# Fitting a helical minibinder to a tetratricopeptide repeat protein

The site on this tetratricopeptide repeat protein from Ancylomarina poses a problem of mixed chemistry. Leucines and isoleucines run along its helices, with lysines and acidic residues close beside them. A binder has to cover the greasy surface while keeping those charges either paired or in water.

The target, which may be one domain of the full protein: MIQNKDYILKLIEAAGKAITKMIGFKEKGEYTQALDSLNECYTEHFDSIHIETESNAIKLDLYGNLLKEEAEINLKLGHHDKARNLFQKALETLTKAETQSKTFDLKRNVLIQEIRLALKNNLE

The starting design, a 72-residue minibinder: MSLKDKVLRKLESAEINLLEFVKELKKEIKKNGDDEEAEELEEEVQEVVSEFKKFIVKVEIKLMKIEVLEEN

Modelled complex:
């Protein structure tokens, strides 16, 4: 019986659905609805996450990805302080995921690069 | 390098190429100055870009699930 795997598989699906829904709204310029898509996922699946104590690298990767997407939307809305804080939290989260996994992950490293570039080019 | 990383690298390359194609197409449309045709084509292009991004997410999810199931 793999209950821990079943939980993680559901989490992957939920995060993927949230990001997919967010992409649709964001491309239409419907930023409030895009943010709502992400907030639904936070509320249902990440309500009690504590980055400092979370040991599951996949959960951290998913959370960091969601935070990065939220930050990008806030950047488009001109909410620069909020976007900076969200990007910094995403970077912290993904860095923790790298430490916990002890392996290289291409997607995680692409996300980290994009976050650092966004902080450098838009929020310094 | 894992199967996941190999597939994602190819998808990233495809996305980069798509975005560069979109950029060049927009330049050509503006150069020719047909505002109504340009606006319609730009909407179609944005729809394609949006659908490709959604497809990438779907592939990423599938690959993550496979990786979790093979973790033994």
């Amino acid at each position: 019986m793999i209950q821990n795997k079943d939980y993680i598989l559901k989490l992957i699906e939920a995060a993927g659905k949230a990001i997919t829904k967010m992409i649709g709204f964001k491309e239409k310029g419907e930023y409030t609805q895009a943010l709502d898509s992400l907030n639904e996922c936070y509320t249902e699946h990440f309500d009690s996450i504590h980055i400092e104590t979370e040991s599951n690298a996949i959960k951290l990767d998913l959370y960091g990805n969601l935070l990065k997407e939220e930050a990008e939307i806030n950047l488009k809305l001109g909410h620069h302080d909020k976007a900076r804080n969200l990007f910094q939290k995403a970077l912290e989260t993904l860095t923790k995921a790298e430490t916990q996994s002890k392996t290289f992950d291409l997607k995680r490293n692409v996300l980290i690069q994009e976050i650092r570039l966004a902080l450098k080019n838009n929020l310094e | 390098m894992s199967l996941k990383d190999k597939v994602l690298r190819k998808l990233e390359s495809a996305e980069i190429n798509l975005l560069e194609f979109v950029k060049e197409l927009k330049k050509e449309i503006k150069k020719n100055g047909d505002d109504e045709e340009a606006e319609e084509l730009e909407e179609e292009v944005q729809e394609v870009v949006s659908e490709f991004k959604k497809f990438i997410v779907k592939v990423e999810i599938k690959l993550m699930k496979i990786e979790v199931l093979e973790e033994n």

All structures here are computed, and each change in binding is a model's judgment of the interface, with nothing measured.

In the starting model, the binder's second helix lies along the target, with V57, I61, M64, V68 and L69 covering a strip that includes target L9, I12, G16, I19 and L62. The binder's first helix reaches the loop around target D105 and the adjoining L106. Each variant makes one swap in the best design so far, called the reference, and is compared with it.

## E to D at position 71

Binder E71, at the end of the second helix, hydrogen-bonds to target K5 through the backbone. Shortening it to D leaves predicted binding about the same. D71 keeps the bond, as suits a contact that may depend little on side-chain length. The starting design remains the reference.

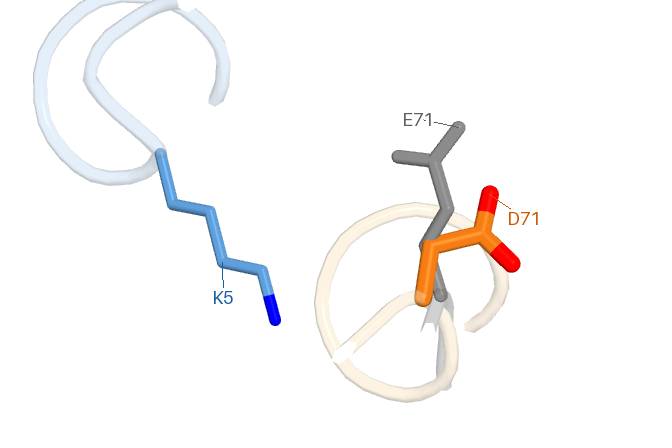
E to D at position 71 beside target K5, with the old side chain gray, the new one orange and the target's residue blue. Only one of the repeated predictions is pictured each time, with dashes for its possible hydrogen bonds; some don't hold up in repeat predictions, and the text doesn't count them.

## R to F at position 9

In the first helix, binder R9 only grazes target L106. With F in its place, the modelled interaction is essentially unchanged. The ring does rest against L106, a reasonable nonpolar pairing, but it apparently adds too little to matter, and R9 stays.

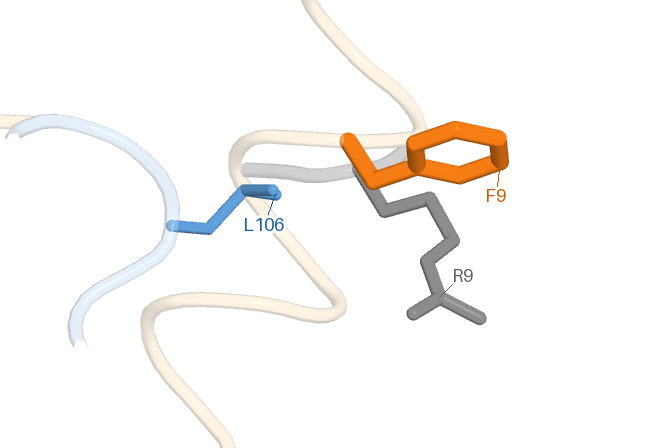
R to F at position 9, with target L106.

## N to S at position 72

The binder's last residue, N72, sits in a loop and brushes target K5. The swap to S is expected to have little effect on affinity. S72 forms a hydrogen bond to K5, while binder L69 loses its contact with target L9. The two changes may offset each other, and the swap is not kept.

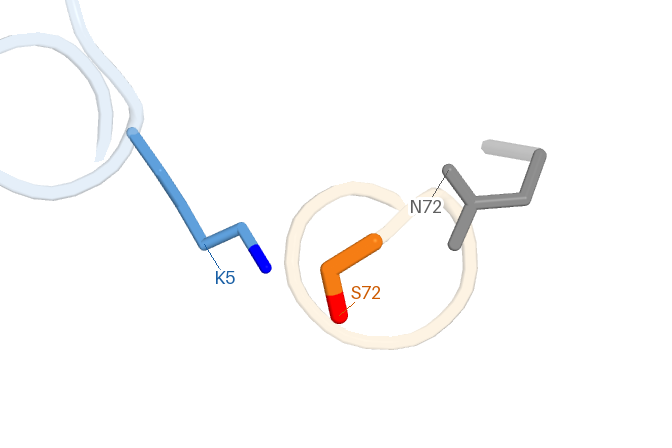
N to S at position 72 near target K5, with the old binder laid onto the new pose.

## E to K at position 39

Binder E39 lies early in the second helix and has no lasting contact with the target. Reversing its charge is predicted to boost binding, and this variant becomes the reference.

K39 has no lasting contact either, so the interface does not explain the gain. The position falls in a very acidic stretch of the binder, where a lysine might ease repulsion and steady the helix, but that is conjecture.

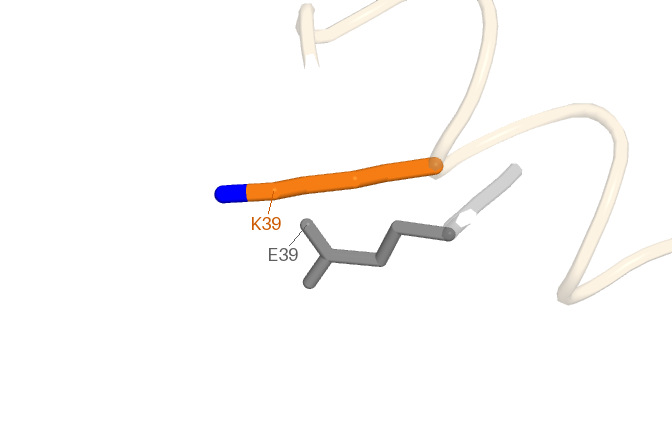
E to K at position 39, with no target residue close enough to be drawn.

## M to F at position 64

Binder M64, in the second helix, lies against target I12 and L62 in the nonpolar strip. When F replaces it, the modelled interaction gets weaker.

The ring keeps both partners and also reaches target I58 and F104. Elsewhere, binder R9 settles against target L106 and binder V57 leaves target I19. A plausible reading is that the rigid ring shifts the binder's seating, whereas flexible methionine adapts to the space available. Touching more residues need not mean fitting better, and M64 is retained.

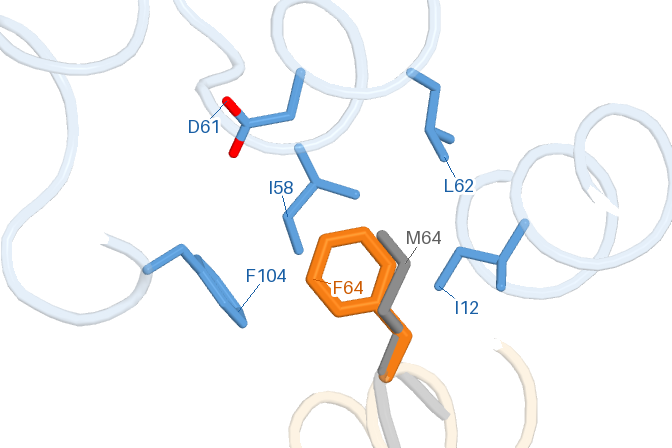
M to F at position 64, among target I12, I58, D61, L62 and F104.

## D to G at position 5

Binder D5, in the first helix, sits near the like charge of target D105, but it also rests on target L106 and hydrogen-bonds to that residue's backbone. Replacing it with G is expected to reduce affinity.

G5 is left with only a faint touch on L106. The lost bond and packing probably outweigh any relief from repulsion, and glycine may loosen the helix as well. The reference keeps D5.

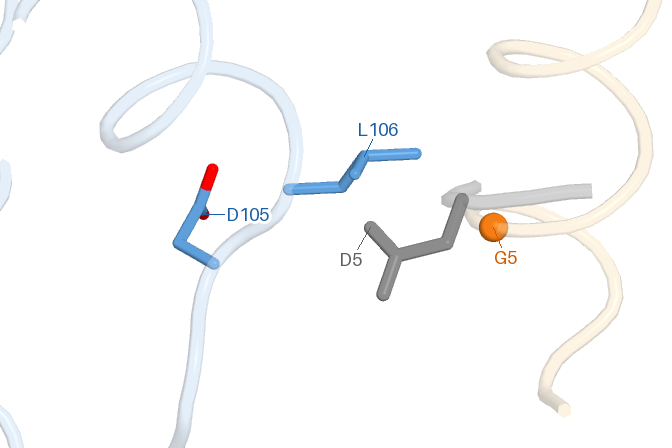
D to G at position 5, with target D105 and L106.

## E to M at position 60

From the second helix, binder E60 lies against target K107 and forms a salt bridge with it. Predicted binding holds roughly level with M here.

M60 finds no stable partner, but binder L8 now packs against target L106 and K107. Binder K53 loses a salt bridge to target E27, and binder V57 loses target I19. The closer contact at L8 may compensate, which suggests that the E60 bridge is replaceable. The swap is not carried forward.

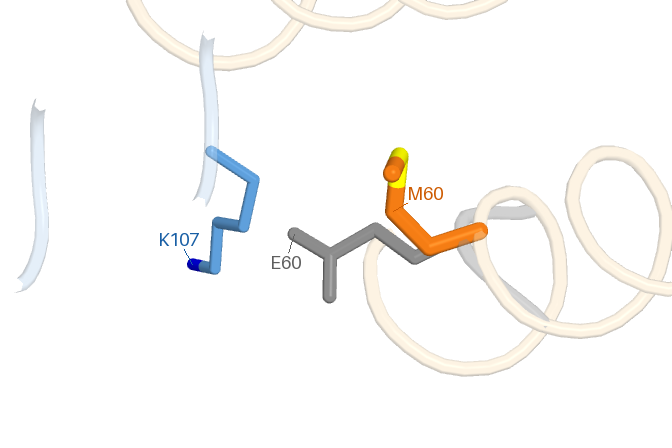
E to M at position 60, with target K107.

## Q to M at position 46

Binder Q46, in the second helix, makes only glancing contact with target E27. Swapping it for M makes no appreciable difference to expected affinity. M46 is just as marginal, and a nonpolar side chain has little to offer a carboxylate. Binder K53 again loses its bridge to target E27, and binder V57 its contact with target I19, at no evident cost. Q46 stays.

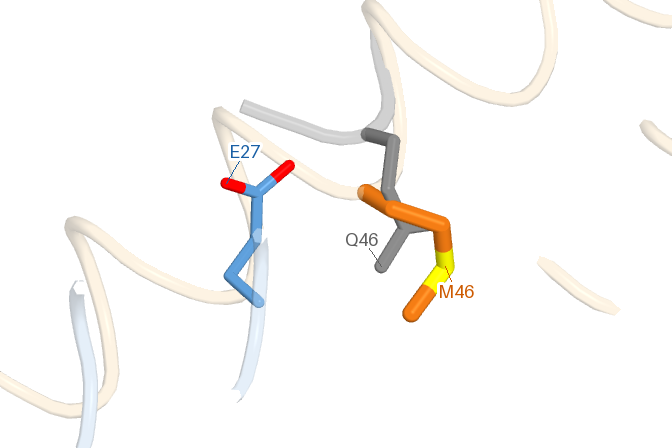
Q to M at position 46, with target E27.

## E to F at position 12

Binder E12, in the first helix, just reaches target V110. With F at this position, the modelled interaction gets stronger.

F12 packs against both L106 and V110 of the target. The likely reason for the gain is that a broad nonpolar ring covers these aliphatic side chains far better than a charged glutamate can. The F tried at position 9 gained packing on L106 alone, so placement seems to matter. This variant, carrying K39 and F12, becomes the reference.

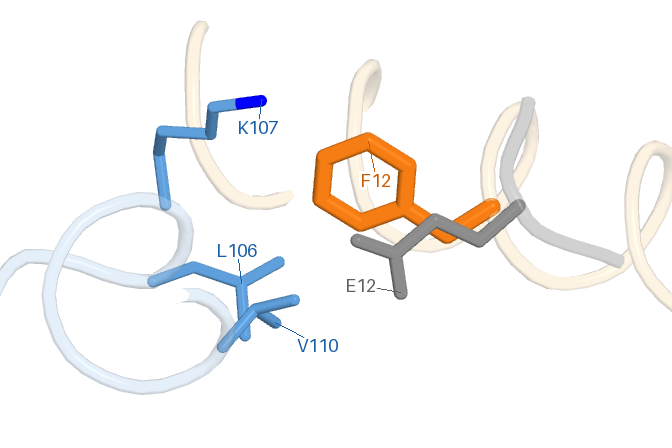
E to F at position 12, with target L106, K107 and V110.

## S to A at position 50

Binder S50, in the second helix, rests against target E27. The swap to A is predicted to leave binding much as it is. A50 keeps the contact, so the hydroxyl appears unnecessary. Binder E47 also comes near the like charge of target E27, without an apparent net penalty. The reference is unchanged.

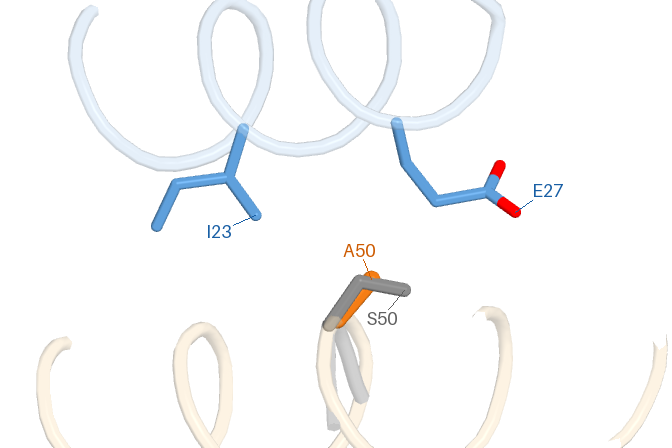
S to A at position 50, with target I23 and E27.

## K to E at position 53

In the current reference, binder K53 lies across target I23 from the second helix. Reversing the charge to E neither strengthens nor weakens the modelled interaction appreciably. E53 still packs on I23, which suggests that the contact relies on the carbon stem both residues share. K53 is kept.

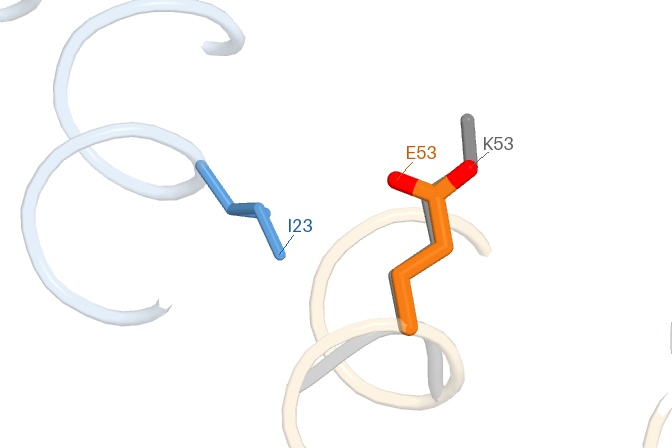
K to E at position 53, with target I23.

## L to K at position 8

Binder L8, in the first helix, lightly touches target L106 and K107. Putting K here is predicted to diminish binding sharply.

K8 forms a salt bridge with target D105, and binder E15 gains one with target K107. However, binder K4 loses its own bridge to D105, while binder D5 moves away from D105 and loses its hydrogen bond to the backbone of target L106. The new charge seems to rearrange how the first helix meets the target, and the leucine may also have supported the binder's own packing. The new salt bridges do not make up the loss, and L8 stays.

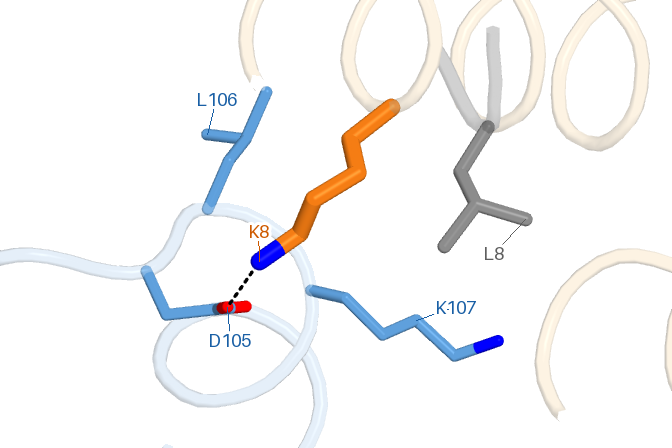
L to K at position 8, with target D105, L106 and K107.

## E to Q at position 67

Binder E67, late in the second helix, is near target D105 in the starting model but has no persistent target contact in the reference. Neutralizing it to Q leaves expected affinity about where it was. Q67 also has no partner, so there is probably little repulsion to relieve. The swap is not adopted.

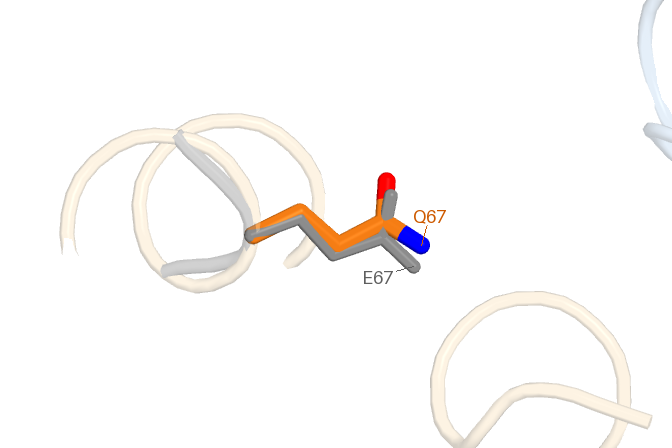
E to Q at position 67, with no target residue near enough to be drawn.

## E to Q at position 71

In this reference, binder E71 only skims target K5. With Q, predicted binding scarcely moves. Q71 makes a backbone hydrogen bond to K5, as D71 did earlier. Neither length nor charge seems to count for much at this helix end, and E71 remains.

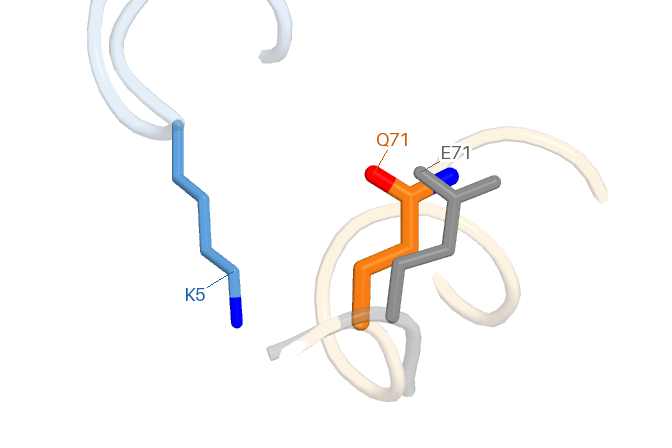
E to Q at position 71, with target K5.

## M to P at position 64

Binder M64 still sits against target I12 and L62. The swap to P makes the modelled interaction far weaker.

The model cannot place this variant on the target with confidence, so no new contacts can be described. Proline lacks the backbone NH that a helix needs, and it also lacks methionine's reach. It probably distorts the main binding helix while vacating the nonpolar contact. The reference keeps M64.

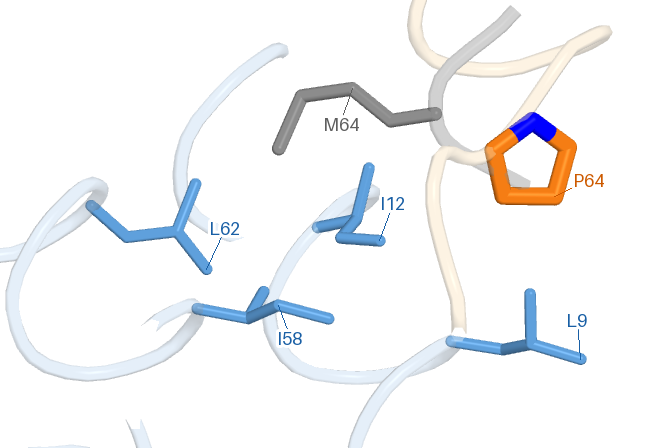
M to P at position 64, with target L9, I12, I58 and L62.

## Q to T at position 46

Binder Q46 now lies against target E27 and hydrogen-bonds to it. Changing it to T is expected to leave affinity largely unaltered. The shorter T46 hardly reaches E27, so that bond seems to contribute little, perhaps because water can readily replace it. Q46 is retained.

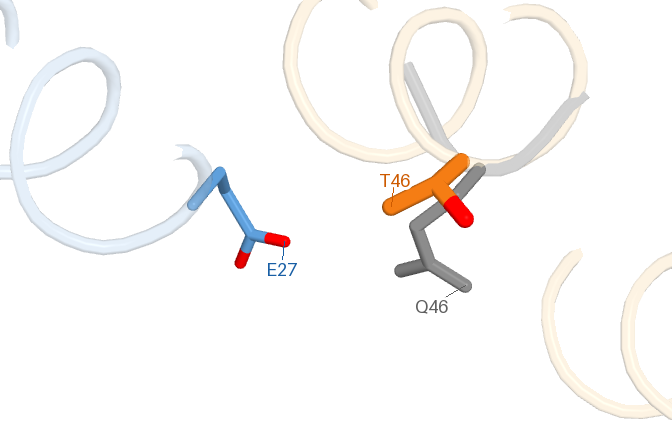
Q to T at position 46, with target E27.

## The resulting design

The best design overall carries two swaps, E to K at position 39 and E to F at position 12. It is predicted to bind better than the starting design, and its interface is modelled with confidence.

Its sequence: MSLKDKVLRKLFSAEINLLEFVKELKKEIKKNGDDEEAKELEEEVQEVVSEFKKFIVKVEIKLMKIEVLEEN

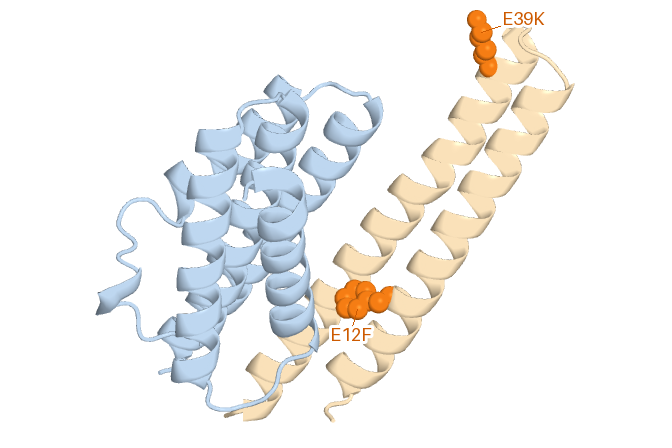
The whole final complex, with the target pale blue, the binder pale orange and the side chains that differ from the start as orange spheres.

## What this target wants

The predictions favor an unbroken helix laid along the target's nonpolar strip. Binder V57, I61, M64, V68 and L69 cover target G16, I12, L62 and L9. Beside them, binder K54 rests on target T20 and I23, and binder K65 pairs with target E13. Of these positions only 64 is varied, and there flexible methionine is preferred to a bulky ring and, by a wide margin, to proline.

On the binder's first helix, the predictions favor a large nonpolar side chain at position 12 to cover target L106 and V110. They also favor aspartate at position 5, bonded to the L106 backbone, and leucine at position 8, an arrangement in which binder K4 pairs with target D105. Glycine at 5 and especially lysine at 8 are swaps to avoid. Away from the interface, lysine is preferred to glutamate at binder position 39, for reasons the contacts do not reveal.

Binder positions 9, 46, 50, 53, 60, 67, 71 and 72 tolerate the swaps tried, with little predicted gain or loss. On this evidence, well-placed nonpolar cover and intact helices count for more than an added salt bridge or a hydrogen bond at the edge of the site.